A minibinder against cob(I)yrinic acid a,c-diamide adenosyltransferase

The surface covered on this bacterial enzyme, cob(I)yrinic acid a,c-diamide adenosyltransferase, consisted of an exposed beta strand and the helices and loops flanking it. An 83-residue minibinder lay along it. Every structure and binding outcome described here was computed rather than measured.

Target sequence: MRQILVLTGNGKGKTTSAFGTAIRALGHNRRVLIIQFMKELPTGELTFLSKLRDPNLRTHQAGVGFHKIRGEHATEDEHKATMQKGLNLLENELVNHSPNLVVLDEVNVACELKLLDSQKILEIIEKNPKISFILTGRDAPQEFIEIADLITDMQEVRHPFQSGKLAQEGIDF

Starting binder sequence: MFEEDEEGKIYKIVKDIEDPDEAVKKFQAASEYFFEKMPGVKAFFLHRYADDNGLLIRFELEIERESKEEALKEFDKFLESRK

A model of the two together, with the target as the first chain:
């Protein structure tokens, strides 16, 4: 029976939890697809996993070209084009490589920012009833919550930034 | 590898990378360069998969520029940004 997992909340642990489940699936010889949306920092986990050269693992990491720090305003057409590229990649992987587990990392926030259409994600999940999906990111759309078999809300109780500490290589990324 | 979109203003540049640690540095450099030096960057991707021939790592950068020459020059600058 396939499972749909939603890992959400403002606390740390969403991505590392999803990757732990991916490692478990690989340990059982399952095919795993990982797509990271809006992940601008390198991730040590994927660097390590790629060194295993496991043909069951395929990963894609996407940067977002529309960044408000530069003051640029993306047009509605540019947002749609960016969303379509991410969806096309996912759909091509589903057709060509038949994964058993799909991790969509930061997909929740990508939908909240309107870079991805949450209804398109739901349609893809429904078309693939034998595939397990893990959807990560803060501000999970309510429609993802409603279809999930497991929902984890990661709570930020204390964060080092509140005491002036900076992100550390090997711990935070 | 070089591709351009239907409008001829967005250029897709593809680099195959042999070393996983180099791939991480390239992706991080793209993020830093996007913030500071390359306002026309529309997207960048890192793809990792393996087959019978070994690990394939592919970096893609999409750049909005007036011409192919400008896009390639900016890409060459990007490749040198981590020296």
């Amino acid at each position: 029976m396939r499972q749909i997992l939603v890992l959400t909340g403002n606390g740390k642990g969403k991505t590392t939890s999803a990757f732990g489940t991916a490692i478990r699936a690989l340990g059982h010889n399952r095919r795993v697809l990982i797509i990271q949306f809006m992940k601008e920092l390198p991730t040590g986990e994927l660097t390590f996993l790629s060194k295993l050269r496991d043909p069951n693992l395929r990963t894609h990491q996407a940067g977002v070209g529309f960044h408000k720090i530069r003051g640029e305003h993306a047009t509605e057409d540019e947002h749609k084009a960016t969303m379509q590229k991410g969806l096309n990649l996912l759909e091509n992987e589903l057709v060509n490589h038949s994964p058993n587990l799909v991790v969509l990392d930061e997909v929740n926030v990508a939908c909240e920012l309107k870079l991805l259409d949450s209804q398109k994600i739901l349609e893809i999940i429904e078309k693939n009833p034998k595939i397990s999906f893990i959807l990560t990111g803060r501000d999970a759309p309510q429609e993802f919550i409603e279809i999930a078999d497991l929902i984890t809300d990661m709570q930020e109780v204390r964060h080092p930034f509140q005491s002036g500490k900076l992100a550390q290589e090997g711990i935070d990324f | 590898m070089f591709e351009e979109d239907e409008e001829g203003k967005i250029y897709k540049i593809v680099k195959d990378i042999e070393d996983p640690d180099e791939a991480v540095k390239k992706f991080q450099a793209a993020s830093e360069y996007f913030f500071e030096k390359m306002p026309g960057v529309k997207a960048f991707f890192l793809h990792r998969y393996a087959d019978d021939n070994g690990l394939l790592i592919r970096f893609e950068l999409e750049i909005e520029r007036e011409s192919k020459e400008e896009a390639l020059k900016e890409f060459d600058k990007f490749l040198e940004s981590r020296k």

Residues belong to the binder unless marked as the target's. The binder's third strand paired with the target strand, its F44, L46 and R48 forming backbone hydrogen bonds with target G63, Q61 and T59. The first helix and fourth strand added side-chain contacts. Each variant was made from the best design so far, called the template.

The first variant was F35Y+E36R+A50K. In the first helix, F35 grazed target H67 and I69 and E36 had no steady partner, while A50 in the third strand rested on target R53. With these mutations in place, the target was predicted to be engaged far worse than by the template. No reliable pose emerged. Lysine beside target R53 may have been repelled, but its effect was not isolated.

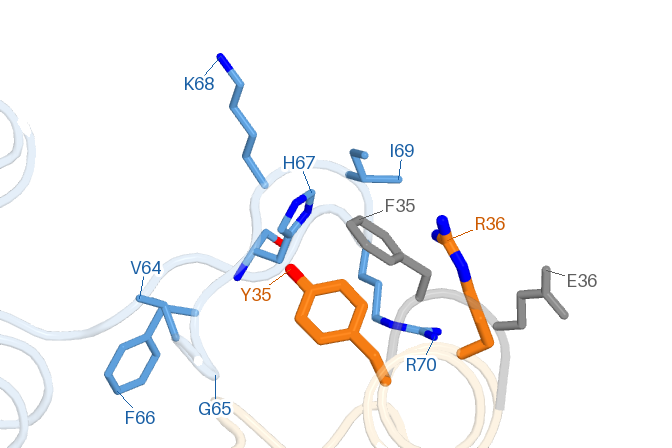
F35Y+E36R overlaid on the template's pose near target V64 through R70, with old side chains gray, new ones orange and target residues blue. These views use one predicted model apiece and draw its polar contacts as dashes; the description keeps to bonds found in a majority of the models.

G54P altered a loop glycine that lightly brushed target R53. Binding was expected to decrease sharply relative to the template. The binder could not be placed with confidence, perhaps because proline forbade a backbone conformation that the loop needed.

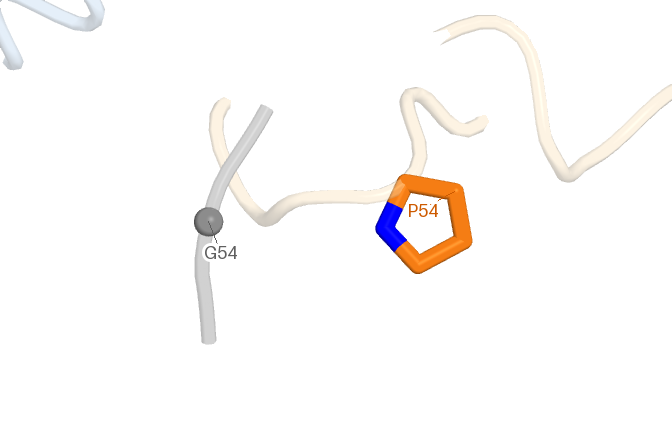
G54P overlaid on the template's pose, with no target residue close enough to draw.

E36F+R48L changed the partnerless E36 along with R48, which lay against target S50 and paired with the backbone of target T59. The model suggested that affinity was lower than before. L48 kept both contacts and F36 just reached target R70, so the contacts did not explain the loss.

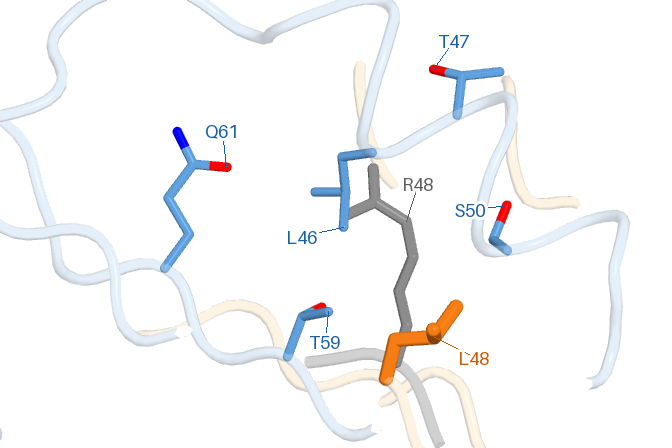
R48L with target L46, T47, S50, T59 and Q61.

F27V replaced a ring in the first helix that rested on target Q61. Judged against the template, the variant's predicted hold was far looser. No dependable pose was found. Valine was probably too short to reach from the helix to the target strand.

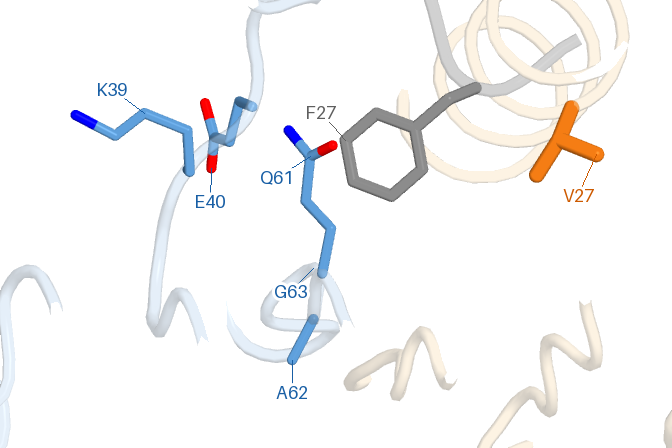
F27V overlaid on the template's pose near target K39, E40, Q61, A62 and G63.

K42R+L56V changed a third-strand lysine, salt-bridged to target E78, and a fourth-strand leucine without steady target contact. When the pair was introduced, predicted binding improved, and this variant became the template. R42 made a backbone hydrogen bond to target T82 in place of the salt bridge, V56 stayed out of contact, and R48 gained a hydrogen bond to target T47. Either mutation might have helped the sheet settle against the target.

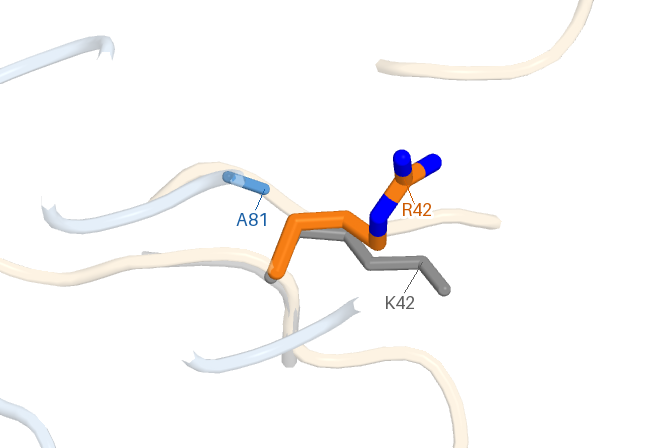
K42R near target A81, with the earlier binder overlaid on the variant's pose.

In S31G+A43V+R48Q, the helix residue S31 had skimmed target E40 and G65, and the strand residue A43 had touched target K85. R48 had lain against target L46 and S50 and bonded to target T47 and T59. Predicted binding after these mutations was greatly reduced. There was no trustworthy pose. Glycine may have weakened the helix, valine crowded the interface, or glutamine lost the reach of arginine.

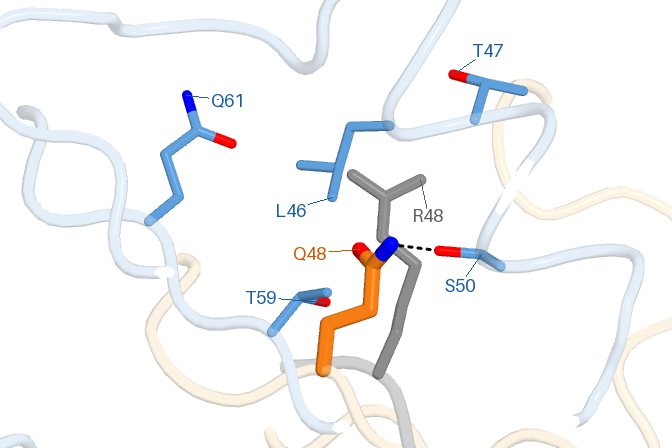
R48Q with target L46, T47, S50, T59 and Q61.

H47S+R48L+Y49G changed consecutive residues of the pairing strand. H47 had touched and hydrogen-bonded to target H60, R48 had made the contacts just described, and Y49 had leaned on target R58. With these in place, modelled engagement was far worse than with the template. The binder found no reliable position, suggesting that backbone pairing needed support from the side chains along it.

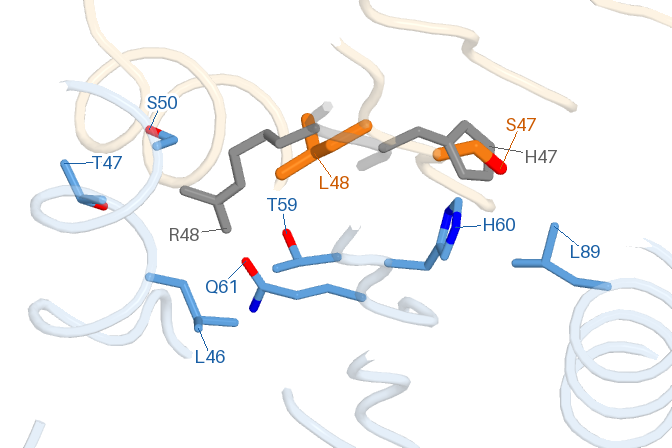
H47S and R48L overlaid on the template's pose near target L46, T47, S50, T59, H60, Q61 and L89.

S31Q lengthened the helix serine that lay just within reach of target E40 and G65. Binding was expected to fall below that of the template. Q31 hydrogen-bonded to the backbone of target E40 and the pose shifted. R42 gained a salt bridge with target E78 and R48 a bond to the backbone of target L46, but F27 left target Q61 and G63, and F45 left target G86. The new polar contacts apparently did not repay the lost aromatic packing.

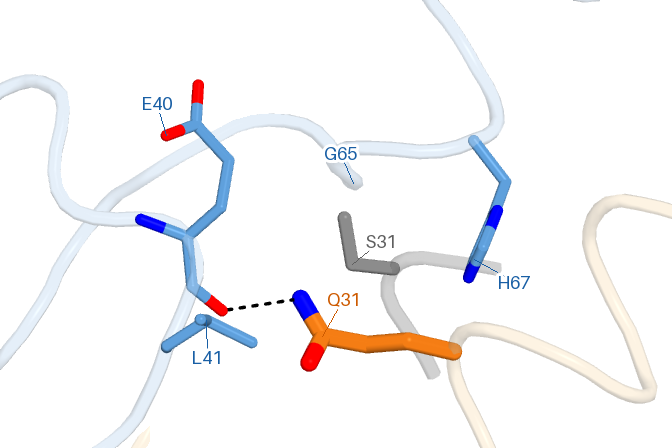
S31Q with target E40, L41, G65 and H67.

F27I put a branched aliphatic side chain where the ring lay over target Q61 and G63. The model suggested much lower affinity than before. I27 had no steady target contact, and the binder moved, parting F45 from target G86 and R48 from target S50. Hydrophobicity alone seemed insufficient at this position.

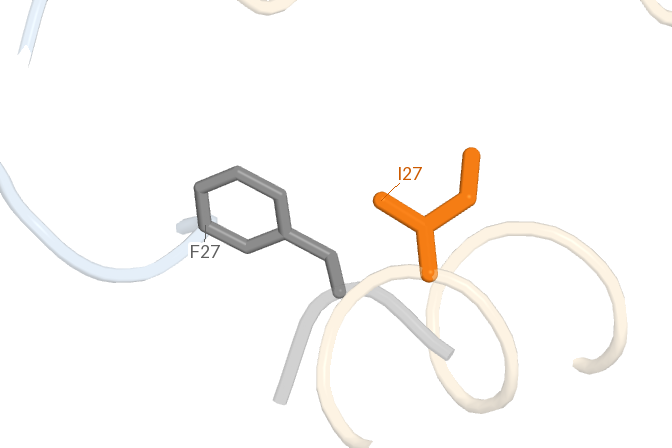
F27I, with the earlier binder overlaid on the variant's pose and no target residue close enough to draw.

Q28V+L46Q changed a helix glutamine that grazed target L41 and P42, and the strand leucine whose backbone paired with target Q61. Against the template, the computed hold on the target was far looser. No pose could be assigned confidently. Valine suits helices poorly, and a polar residue at position 46 may have unsettled the packing around the strand, so either could have been responsible.

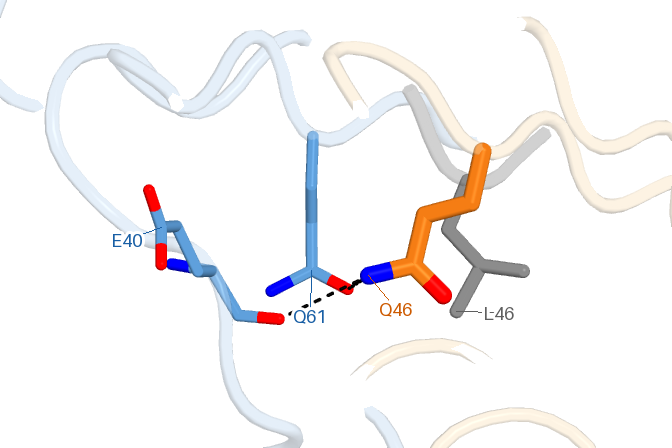
Binder mutation L46Q with target E40 and Q61.

M38F replaced a loop methionine that had no lasting contact with the target. On its introduction, predicted binding improved, and the mutation was carried into the template. F38 only brushed target E78, but F27 gained packing against target A62, S31 against target G63, and F45 against target Q61. The benefit was probably indirect, with the ring adjusting how the helix and strand sat together.

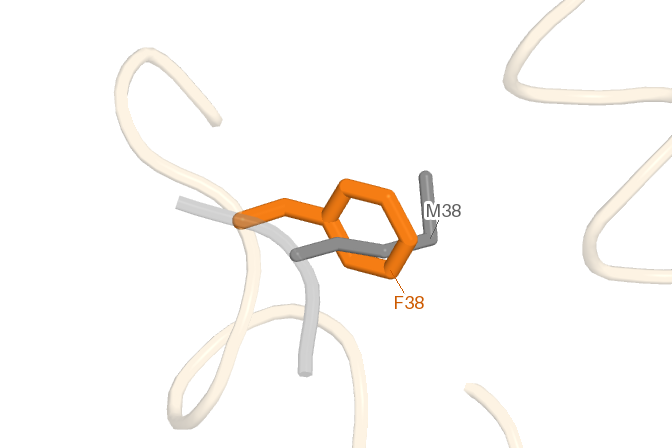
M38F, with no target residue close enough to draw.

Q28S+R42E+Y49R came next. In the template, Q28 rested on target P42, R42 made backbone hydrogen bonds with target T82, and Y49 lay against target R58. Binding after the change was predicted to be much reduced. No convincing pose remained. Like charges may have clashed, E42 with target E78 and R49 with target R58, though neither was tested alone.

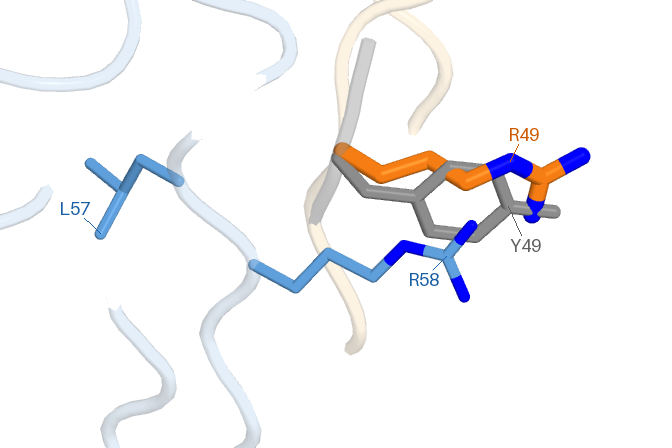
Y49R with target L57 and R58.

F27M exchanged the ring, now spanning target Q61, A62 and G63, for a flexible chain. With methionine in place, the target was engaged less well in the model. M27 touched target P42 and Q61 in a shifted pose. R42 gained packing and a salt bridge with target E78, and A43 moved from target K85 to T82, while S31 lost target G63 and F35 lost target E78. Methionine appeared to supply the ring's reach without its flat face.

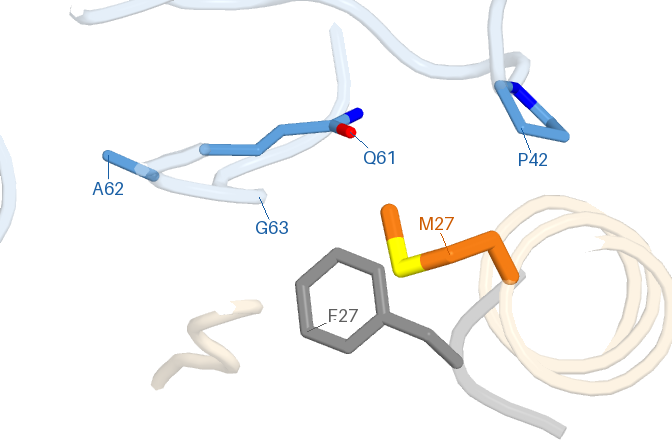
F27M with target P42, Q61, A62 and G63.

Q28N+A43G+E62Y involved Q28, on target P42, and two strand residues that touched target K85, with E62 also forming a salt bridge to it. Binding was expected to increase, and the variant became the template. N28 hydrogen-bonded to target Q61, G43 grazed target T82, and Y62 lay against target K85, while V24 lost target T47 and F45 lost target Q61. The new bond, or a ring along the lysine's hydrocarbon stem with glycine making room, could explain the gain, but the contributions were not separated.

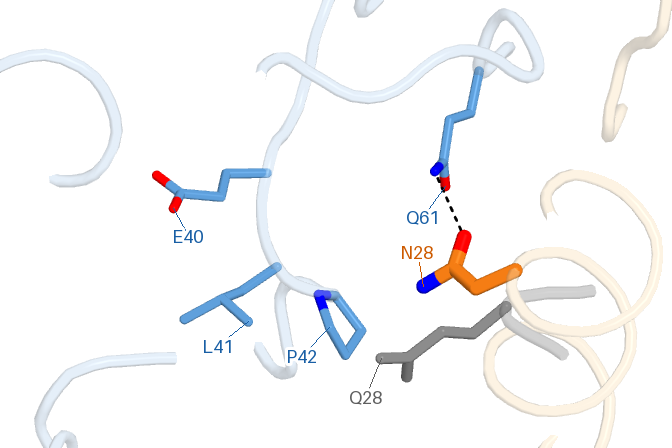
Q28N with target E40, L41, P42 and Q61.

E6V+L55V changed a loop glutamate without steady target contact and a fourth-strand leucine that sat against target S50 and R53. The model left affinity far lower than before. It offered no secure placement. Valine may have been too short to fill the leucine's place, although an effect of E6V on the fold could not be excluded.

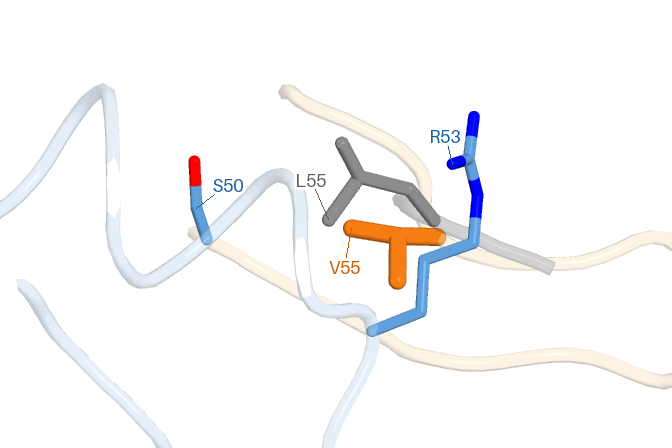
L55V overlaid on the template's pose near target S50 and R53.

Y49L removed the aromatic ring lying against target R58. Compared with the template, the predicted hold was much looser. No reliable pose was obtained. Since the mutation stood alone, it pointed to the tyrosine itself, whose flat ring probably suited arginine better than a branched aliphatic group did.

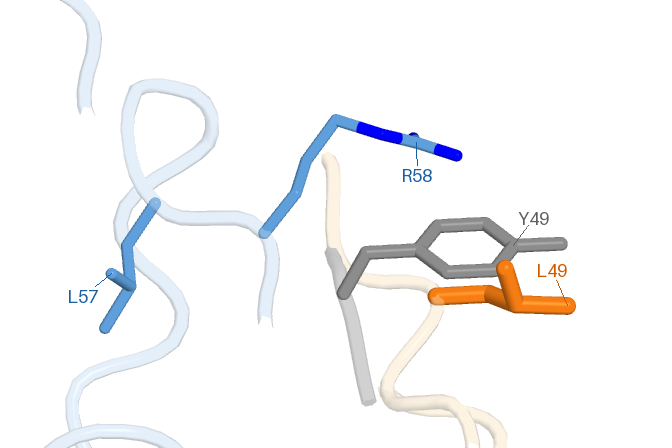
Y49L overlaid on the template's pose near target L57 and R58.

P20L+F27L replaced a loop proline touching target K51 and the ring covering target Q61 through G63. When both were introduced, predicted binding declined steeply. L20 reached target T47, S50 and K51, but L27 merely brushed target P42. As the pose shifted, R42 gained packing and a salt bridge with target E78 and F44 settled on target G63, while N28 lost its bond to target Q61 and F35 left target E78 and T82. Loss of the ring was the likelier cause, given the single mutations at position 27.

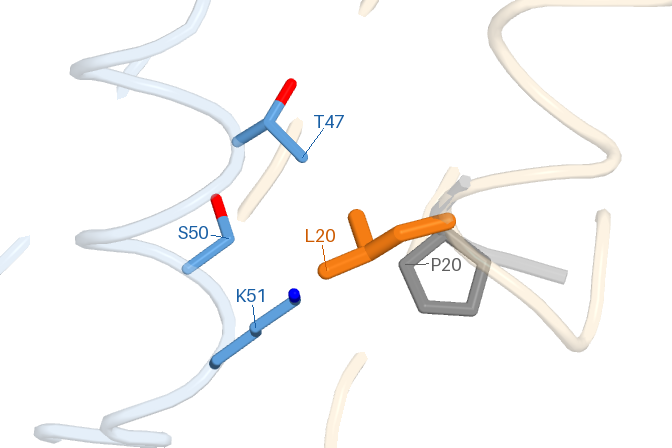
P20L with target T47, S50 and K51.

G43Y+H47T+Y49D altered the pairing strand, where G43 skimmed target T82, H47 bonded to target H60 and touched target L89, and Y49 covered target R58. Computed binding after these mutations was greatly reduced. The complex had no dependable pose. Any attraction between aspartate and target R58 apparently failed to offset the lost rings or the added bulk at position 43.

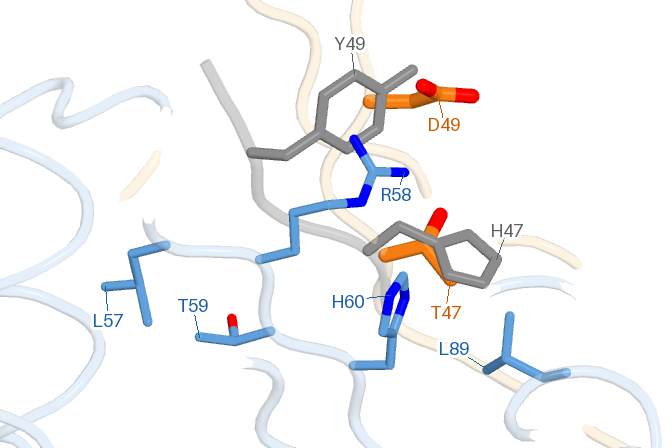
H47T and Y49D overlaid on the template's pose near target L57, R58, T59, H60 and L89.

The best design overall was Q28N+M38F+K42R+A43G+L56V+E62Y. It was predicted to bind far better than the starting design, and its interface was modelled with confidence.

Final binder sequence: MFEEDEEGKIYKIVKDIEDPDEAVKKFNAASEYFFEKFPGVRGFFLHRYADDNGLVIRFELYIERESKEEALKEFDKFLESRK

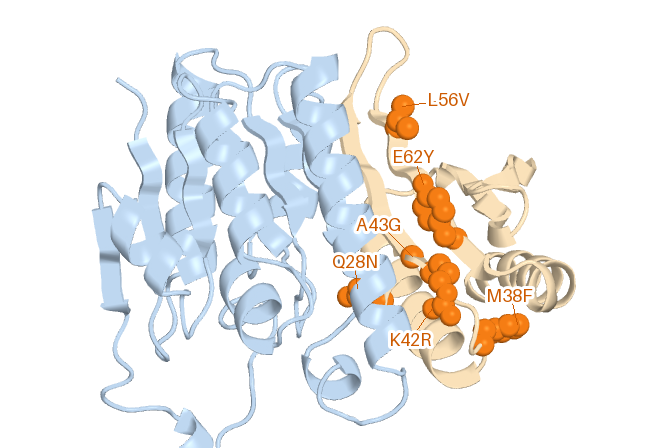
The whole final complex, with the target pale blue, the binder pale orange and side chains that differ from the start as orange spheres.

The predictions favored a binder that paired its backbone at positions 44, 46 and 48 with the target strand and surrounded that pairing with rings. The clearest requirements were phenylalanine at 27, over target Q61 through G63, and tyrosine at 49, against target R58. In the final model, F35 and F45 also packed against the target helix bearing T82, H47 met target H60 and L89, and R48 and L55 covered target S50, although their separate contributions were not established. Phenylalanine was favored at 38, and asparagine at 28, arginine at 42, glycine at 43, valine at 56 and tyrosine at 62 were favored within their combinations.

The predictions argued against aliphatic replacements for the rings at 27 and 49, proline at 54 and glutamine in place of the small serine at 31. Less directly, they disfavored shortening H47, R48 or L55 and placing positive charges beside target R53 and R58. They also gave no reason to trade aromatic packing for a salt bridge to target E78, since every variant that made this exchange fared worse.